Interviewer: This site on a molluscan Rieske domain-containing protein mixes aromatic rings and methionines with acidic side chains. How can a small helical binder cover the greasy parts while accommodating the polar ones?

The target sequence is: MAQSTSEKRPVKKSERSSPLTDKIRARLSCDNLTLIWRPIGHYQELAKRRCQRIFAKPGKEYDLALFYHEMTFYVMSAWCTHMGGPLYEGEIEDYKGSCHVMCPWHAFMFDLKTGTNDIGLKQEVYPVKIEEGTVYVMYKYDLALHPFI

The starting minibinder, 65 residues long, is: NMEAYRRINRLYIEIERATTVDEAARLWEKLVYIIRHHPSPKVRKVARHVAQVAIQKMVELAKQQ

Predicted complex (target, then binder):
Amino acid sequence: MAQSTSEKRPVKKSERSSPLTDKIRARLSCDNLTLIWRPIGHYQELAKRRCQRIFAKPGKEYDLALFYHEMTFYVMSAWCTHMGGPLYEGEIEDYKGSCHVMCPWHAFMFDLKTGTNDIGLKQEVYPVKIEEGTVYVMYKYDLALHPFI
Amino acid sequence: NMEAYRRINRLYIEIERATTVDEAARLWEKLVYIIRHHPSPKVRKVARHVAQVAIQKMVELAKQQ
């Protein structure tokens, strides 16, 4: 019962054994199969802001929040799981030996590495890497620093 | 501003758990103190937001009593 949605998606692709699999794979790679490293910008520019919004192509509910703390980037969903507060407008604070973002609506704090909170709230967090100065996020939708439309 | 944010969050949780108008009102007064005295505009802004929650809680409880 405790399987994450992201783990199910790769397995769903591998569960298909029909001759139609290649055609379906091609369509899904354009839509949602492609959990790949998405570029979001150069680390020098991104490091200028501690908290910022990253826009996702399908719409605002898929937007992310990018955090920069002590030379490390972190990414989670943009919206506080409590009531949808904008985490990219929050503040980063050290708390109980780990860095957290404070949601500006009700001051709930989420661990930047795990997305977890003291009372059991959870933010979805996403892998980040830097290659040749470019910051990437493992995500299934196109990302940009500005709204798509 | 860590200590202030932790206090505001604890006040929020207590407001949601409050069972009487008087209890919610006393929690609201603690937020008003922060709004009036804390040097950080960001802390005061969060405190105002939670103070509005306390007011709504008082209204809700008054309807039950």
């Amino acid at each position: 019962m405790a399987q994450s949605t992201s783990e199910k998606r790769p397995v769903k692709k591998s569960e298909r054994s029909s001759p139609l699999t290649d055609k379906i794979r091609a369509r899904l790679s354009c839509d949602n199969l492609t959990l790949i490293w998405r570029p979001i910008g150069h680390y020098q520019e991104l490091a200028k802001r501690r908290c910022q919004r990253i826009f996702a192509k399908p719409g605002k509910e898929y937007d992310l929040a990018l955090f920069y703390h002590e030379m490390t980037f972190y990414v989670m969903s943009a919206w506080c799981t409590h009531m949808g507060g904008p985490l990219y407008e929050g503040e980063i604070e050290d708390y109980k030996g780990s860095c957290h973002v404070m949601c500006p609506w009700h001051a709930f704090m989420f661990d930047l590495k795990t997305g977890t909170n003291d009372i059991g709230l959870k933010q979805e967090v996403y892998p980040v890497k830097i290659e040749e100065g470019t910051v990437y996020v493992m995500y299934k939708y196109d990302l940009a620093l500005h709204p798509f439309i | 501003n860590m200590e202030a944010y932790r206090r505001i969050n604890r006040l929020y949780i207590e407001i949601e758990r409050a069972t009487t108008v008087d209890e919610a009102a006393r929690l609201w007064e603690k937020l008003v103190y922060i709004i009036r005295h804390h040097p950080s505009p960001k802390v005061r802004k969060v405190a105002r937001h939670v103070a509005q929650v306390a007011i709504q809680k008082m209204v809700e409880l008054a309807k039950q009593q």

Designer: It begins with helix 1 lying across target strands and loops, and helix 3 beside the target loop that carries Pro104 and Trp105. Each mutant changes the template, meaning the best binder so far. All structures and outcomes here are computed, and none is confirmed by experiment.

Interviewer: If we change histidine 49 to lysine, should we expect the binder to improve?

Designer: No, expect a decline. His49, on binder helix 3, rests against target Trp105, and lysine does too. Elsewhere, binder Val46 gains target Met102 while binder Met2 loses target Glu93. A ring may suit the tryptophan better than a flexible chain in this template, but the contacts don't settle it.

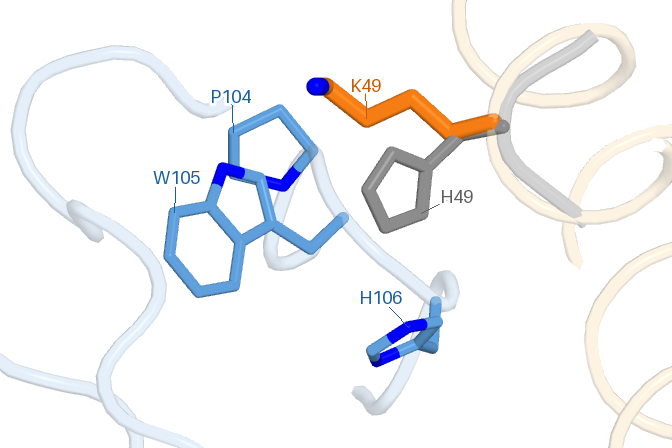
Histidine 49 to lysine, with the old side chain gray, the new one orange, and target Pro104, Trp105 and His106 blue. The close-ups each come from a single predicted structure, whose polar contacts are dashed; the text follows the consensus of the predictions, so the two can differ.

Interviewer: Does valine 46 to leucine outperform the template?

Designer: No, it is predicted to underperform badly. Val46, also on binder helix 3, sits against target Pro104, and with leucine the binder has no reliable placement. Both residues are hydrophobic, so the likely trouble is fitting a longer, differently branched side chain into that space.

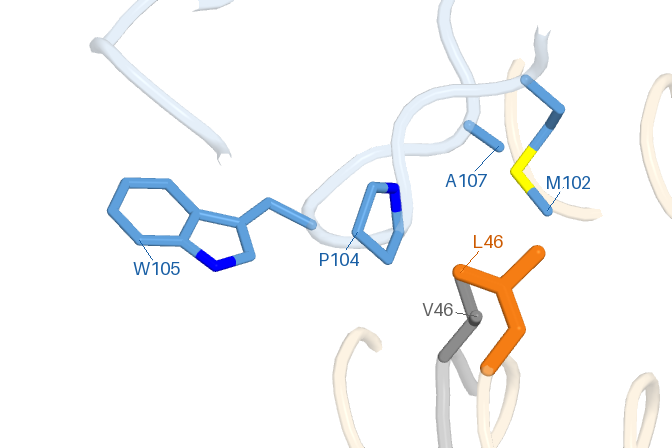
Valine 46 to leucine beside target Met102, Pro104, Trp105 and Ala107.

Interviewer: Is predicted binding tighter or looser after asparagine 9 to alanine?

Designer: Much looser, as modelled. Asn9, on binder helix 1, hydrogen bonds to the backbone of target His106 and lies against target Ala107 and Phe108. The mutant finds no convincing pose. A lone methyl may offer too little bulk or polarity beside that backbone.

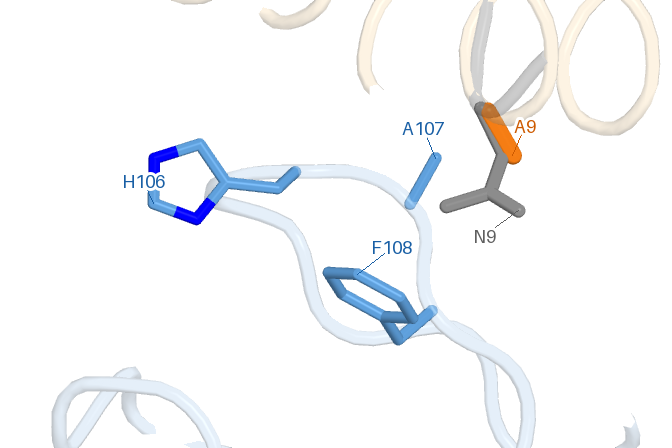
Asparagine 9 to alanine, laid onto the template's pose, with target His106, Ala107 and Phe108.

Interviewer: Should we expect improvement from lysine 42 to tyrosine together with valine 46 to leucine?

Designer: No, expect a steep decline. On binder helix 3, Lys42 forms a salt bridge with target Glu91 and Val46 meets target Pro104. With both replaced, the docking becomes uncertain. Leucine alone already does that, so we learn only that tyrosine fails to rescue it.

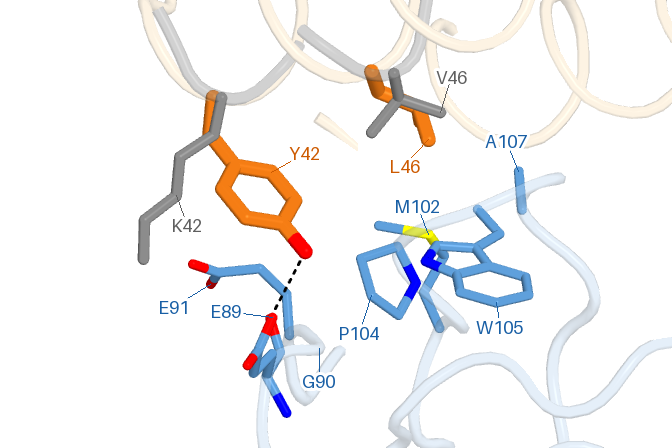
Lysine 42 to tyrosine and valine 46 to leucine, near target Glu91, Met102, Pro104 and Trp105.

Interviewer: Does valine 50 to threonine beat the template?

Designer: No, it is predicted to fall far behind. Binder Val50 only grazes target Trp105 and His106 from helix 3, yet the mutant has no dependable pose. Threonine keeps the shape but trades a methyl for a hydroxyl, which may be costly to shield from water.

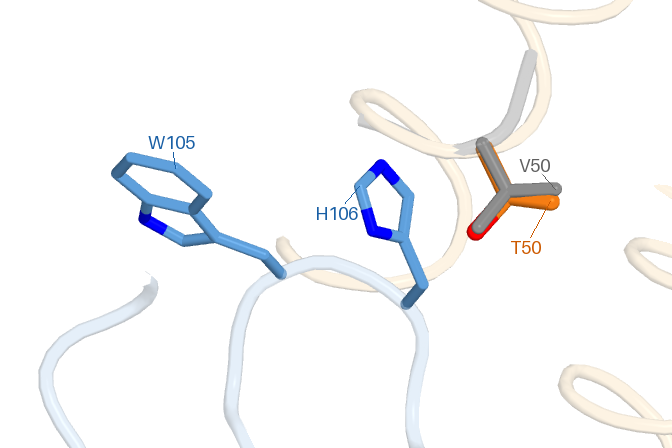
Valine 50 to threonine, laid onto the template's pose, with target Trp105 and His106.

Interviewer: Should we expect a tighter or looser hold after valine 53 to tryptophan?

Designer: Looser, by prediction. Binder Val53, further along helix 3, scarcely reaches target His106, and tryptophan does no more. The large ring adds no real packing, though that doesn't explain the decline.

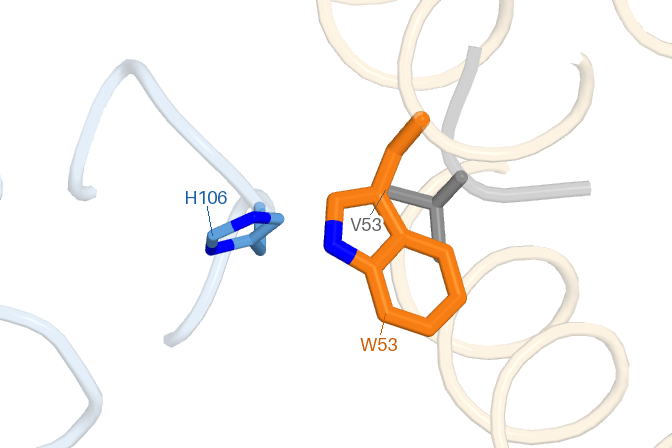
Valine 53 to tryptophan near target His106.

Interviewer: Would tyrosine 12 to histidine improve the binder?

Designer: No, expect a large decline. Tyr12, on binder helix 1, nestles among target His82, His106 and Phe108, and hydrogen bonds to that same His82. The mutant cannot be placed with confidence. Histidine's smaller ring probably cannot provide both the packing and the reach of tyrosine's hydroxyl.

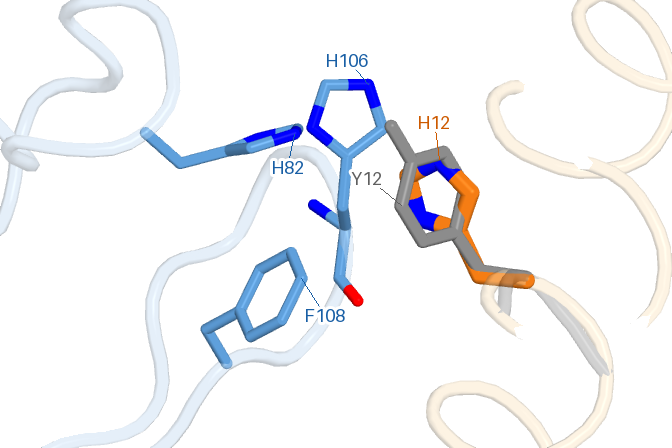
Tyrosine 12 to histidine, laid onto the template's pose, with target His82, His106 and Phe108.

Interviewer: Does tyrosine 5 to valine outperform the template?

Designer: No, its prediction is far worse. Binder Tyr5, on helix 1, lies against target Met102 and Glu91 and hydrogen bonds to the glutamate. Valine leaves the pose unresolved, plausibly because it is too short to cover those strands.

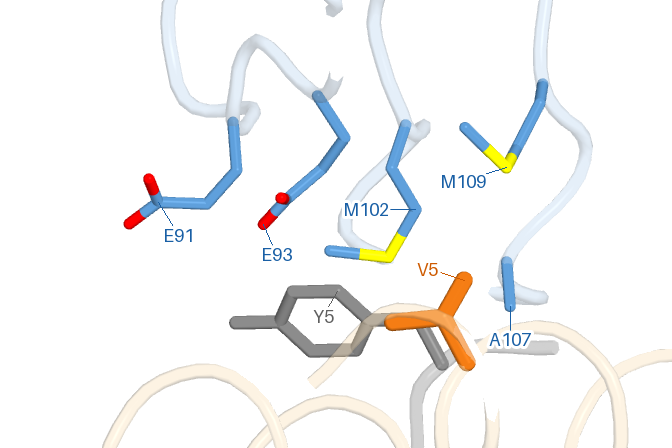
Tyrosine 5 to valine among target Glu91, Glu93, Met102, Ala107 and Met109.

Interviewer: Is the modelled binding tighter or looser with asparagine 1 to arginine?

Designer: Looser is the prediction. At the binder's tip, Asn1 brushes target Glu91 and Glu93, while arginine brushes only the latter. A positive charge looks attractive near acids, but no salt bridge forms, and such faint contacts leave the loss unexplained.

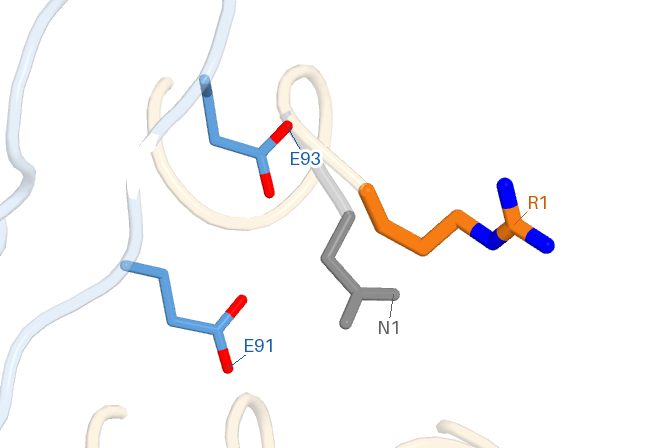
Asparagine 1 to arginine near target Glu91 and Glu93.

Interviewer: If we combine asparagine 9 to serine with isoleucine 13 to leucine, should we expect improvement?

Designer: Yes, improvement is expected, and this becomes the template. Binder Ser9 stays against target Ala107 and Phe108 but lacks asparagine's backbone hydrogen bond. A turn along helix 1, Leu13 reaches target Phe108 and Ile119, where isoleucine has no steady partner.

Their neighbors adjust too. Binder Tyr5 trades target Glu91 for Met109, binder Ile8 and Val46 gain target Ala107 and Met102 respectively, and binder Met2 loses target Glu93. Broader hydrophobic packing may outweigh the lost hydrogen bonds, but neither change can take the credit alone.

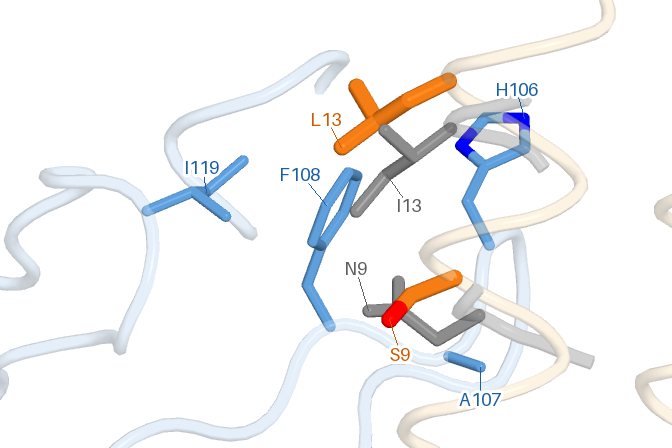
Asparagine 9 to serine and isoleucine 13 to leucine, with target His106, Ala107, Phe108 and Ile119.

Interviewer: Does histidine 49 to asparagine outperform this template?

Designer: No, they are predicted to perform alike, so histidine stays. Here binder His49 both leans on target Trp105 and hydrogen bonds to its backbone. Asparagine bonds to the backbone of target Pro104 instead, which may compensate.

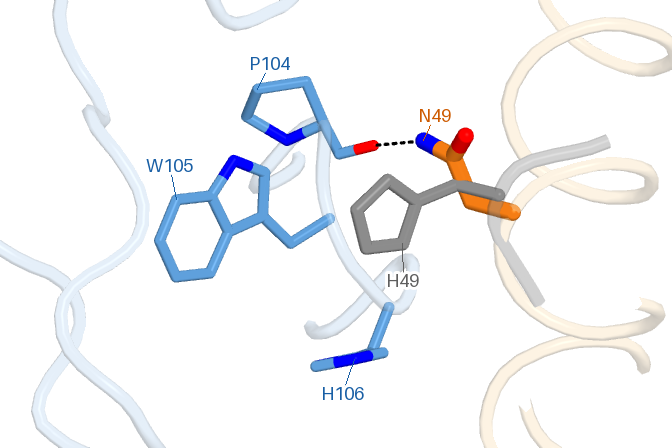
Histidine 49 to asparagine beside target Pro104, Trp105 and His106.

Interviewer: Tighter or looser predicted binding after serine 9 to glycine?

Designer: Expect it to be far looser. Binder Ser9 fits against target Ala107 and Phe108, whereas glycine yields no trustworthy pose. Removing the side chain probably leaves a gap, and glycine's flexibility may also weaken the helix.

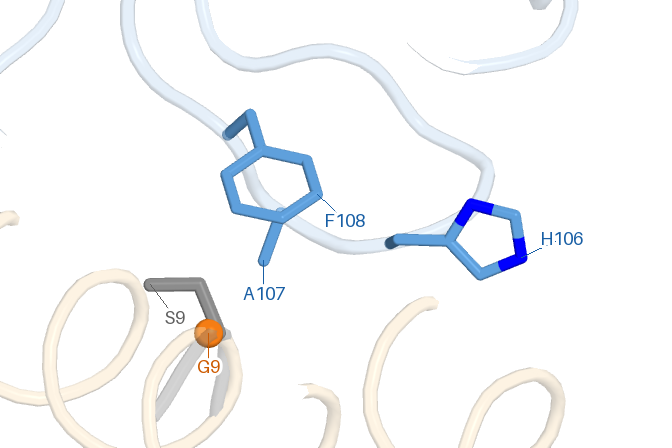
Serine 9 to glycine, laid onto the template's pose, with target His106, Ala107 and Phe108.

Interviewer: Should lysine 42 to alanine improve the binder?

Designer: Yes, a gain is expected, and the change joins the template. Binder Ala42 still touches target Glu91, although lysine's salt bridge is gone. The contacts don't explain the gain. Possibly that bridge fails to repay the cost of restraining lysine and stripping water from the charges.

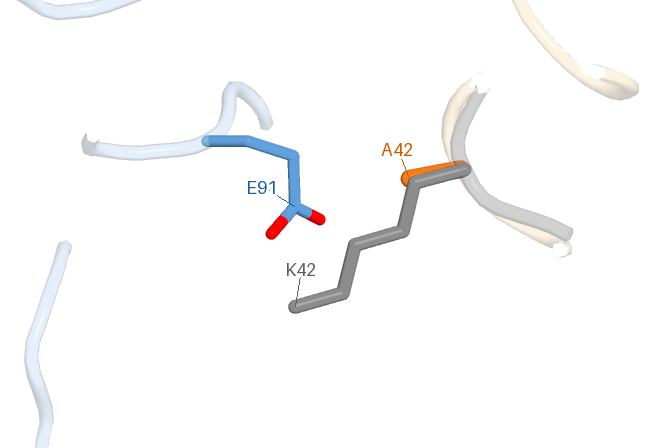
Lysine 42 to alanine beside target Glu91.

Interviewer: Does serine 9 to asparagine, paired with histidine 49 to lysine, outdo the template?

Designer: No, the predictions are about level, and neither is kept. Binder Asn9 regains its bond to the backbone of target His106, while Lys49 touches target Trp105 without histidine's backbone bond. Binder Tyr5 and Arg6 pick up target Glu91 and Tyr95 respectively, but binder Leu13 loses target Ile119, and binder Val46 and Val50 lose target His106. These shifts may cancel, though the two changes can't be separated here.

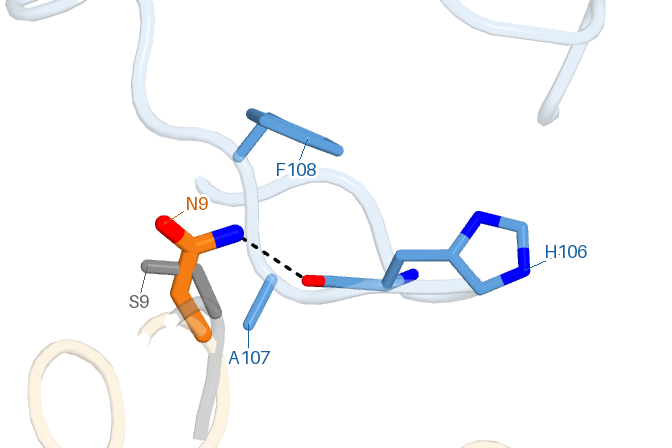
Serine 9 to asparagine with target His106, Ala107 and Phe108.

Interviewer: Is valine 46 to alanine expected to tighten or loosen binding?

Designer: It loosens the predicted binding greatly. In this template, binder Val46 is surrounded by target Met102, Pro104, His106 and Ala107. Alanine merely skims that loop, and a new hydrogen bond from binder Tyr5 to target Glu93 doesn't make up the difference. With leucine also faring badly, the space appears to be valine-sized.

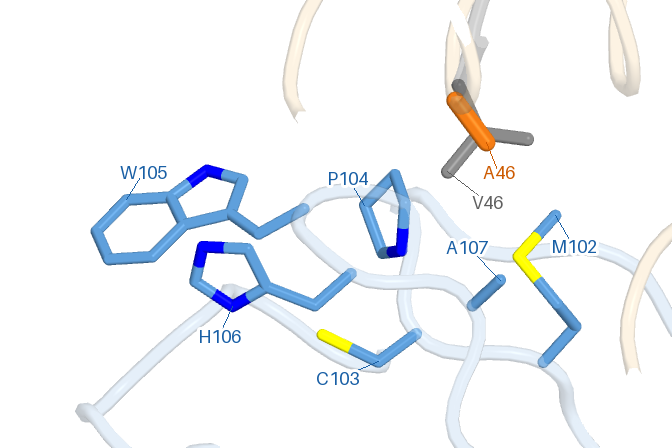
Valine 46 to alanine against the target stretch from Met102 to Ala107.

Interviewer: If we change methionine 2 to phenylalanine, should we expect a better binder?

Designer: Yes, expect an improvement, and it is carried forward. Early in binder helix 1, Met2 touches target Glu93, Asp94, Tyr95 and Met109. Phenylalanine keeps the last two and exchanges the acids for target His100. Binder Glu3 also gains a hydrogen bond to target Tyr95, while binder Val46 loses target His106. A rigid ring probably suits these aromatic and sulfur-containing neighbors.

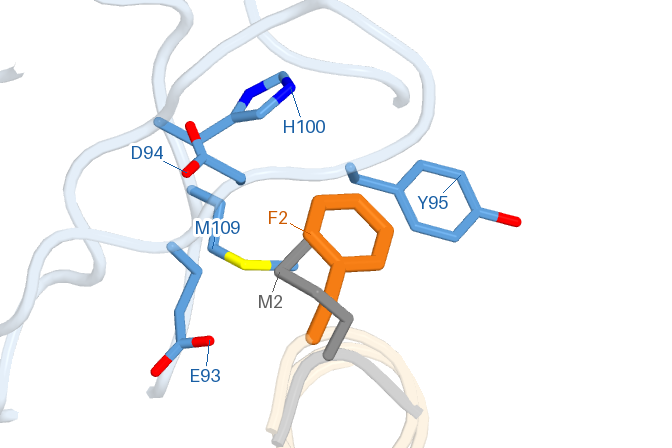
Methionine 2 to phenylalanine among target Glu93, Asp94, Tyr95, His100 and Met109.

Interviewer: Does phenylalanine 2 to glutamate outperform that template?

Designer: No, it is predicted to do far worse. The binder's packing from this position against target Tyr95, His100 and Met109 disappears, glutamate finds no lasting partner, and the binder docks differently. A carboxylate is probably a poor cover for that patch, and nearby target acids may repel it.

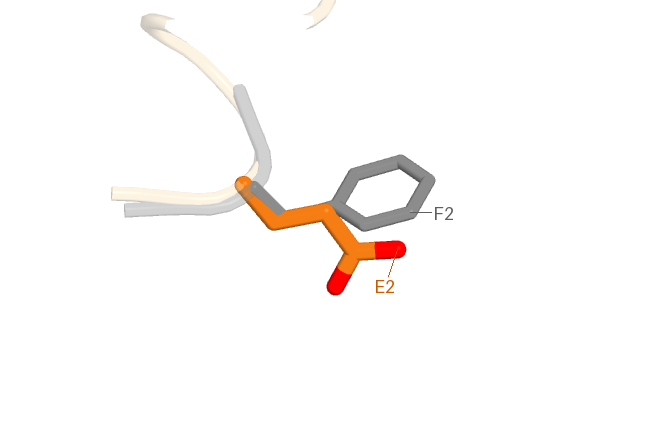
Phenylalanine 2 to glutamate, with the old binder laid onto the new pose and no target residue close enough to draw.

Interviewer: Tighter or looser, in prediction, after arginine 10 to asparagine?

Designer: Neither, really, as modelled, so arginine stays. Binder Arg10, on helix 1, forms a salt bridge with target Asp118. Asparagine makes no consistent contact, while binder Val46 regains target His106. That bridge seems to contribute little overall.

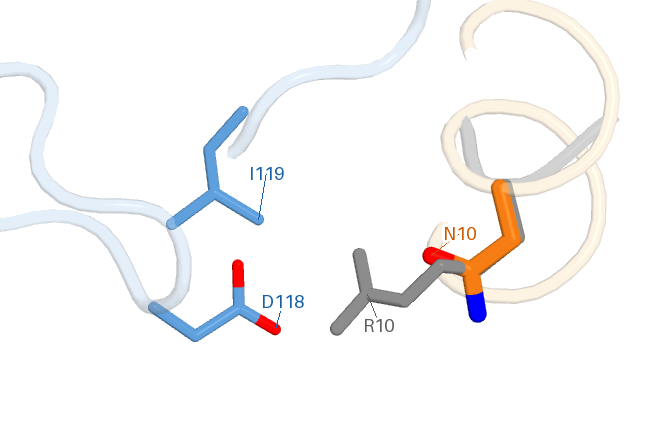
Arginine 10 to asparagine near target Asp118 and Ile119.

Interviewer: Which design comes out best overall?

Designer: The one carrying methionine 2 to phenylalanine, asparagine 9 to serine, isoleucine 13 to leucine and lysine 42 to alanine. It is predicted to be far better than the start, with a confidently modelled interface.

Its sequence is: NFEAYRRISRLYLEIERATTVDEAARLWEKLVYIIRHHPSPAVRKVARHVAQVAIQKMVELAKQQ

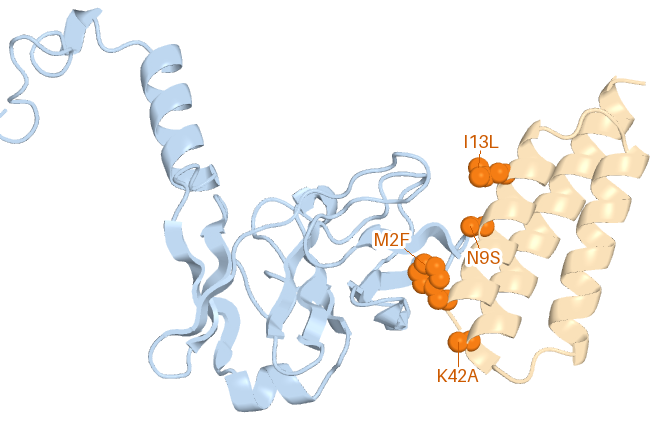
The final complex, with the target pale blue, the binder pale orange, and side chains that differ from the start as orange spheres.

Interviewer: So what does this target want from a binder?

Designer: On binder helix 1, the predictions favor aromatic rings: Phe2 against target Tyr95, His100 and Met109, Tyr5 across target Met102 and Met109, and Tyr12 among target His82, His106 and Phe108. Between them, position 9 does best with a compact polar residue, serine or asparagine. Binder Leu13 extends the packing to target Ile119, though its benefit appears only alongside Ser9.

On binder helix 3, they favor valine at 46, fitted against target Met102, Pro104 and Ala107, and nonpolar valine at 50. Position 49 accepts histidine or asparagine, each bonding to the target backbone, and alanine beats lysine at 42.

They argue against shrinking the binder's tyrosines at 5 and 12, placing an acid at 2, using alanine or glycine at 9, resizing 46 or adding a hydroxyl at 50. Arginine at 1 and tryptophan at 53 also fare worse at the margins. Overall, the predictions favor closely fitted packing, while the salt bridges from binder positions 10 and 42 appear dispensable.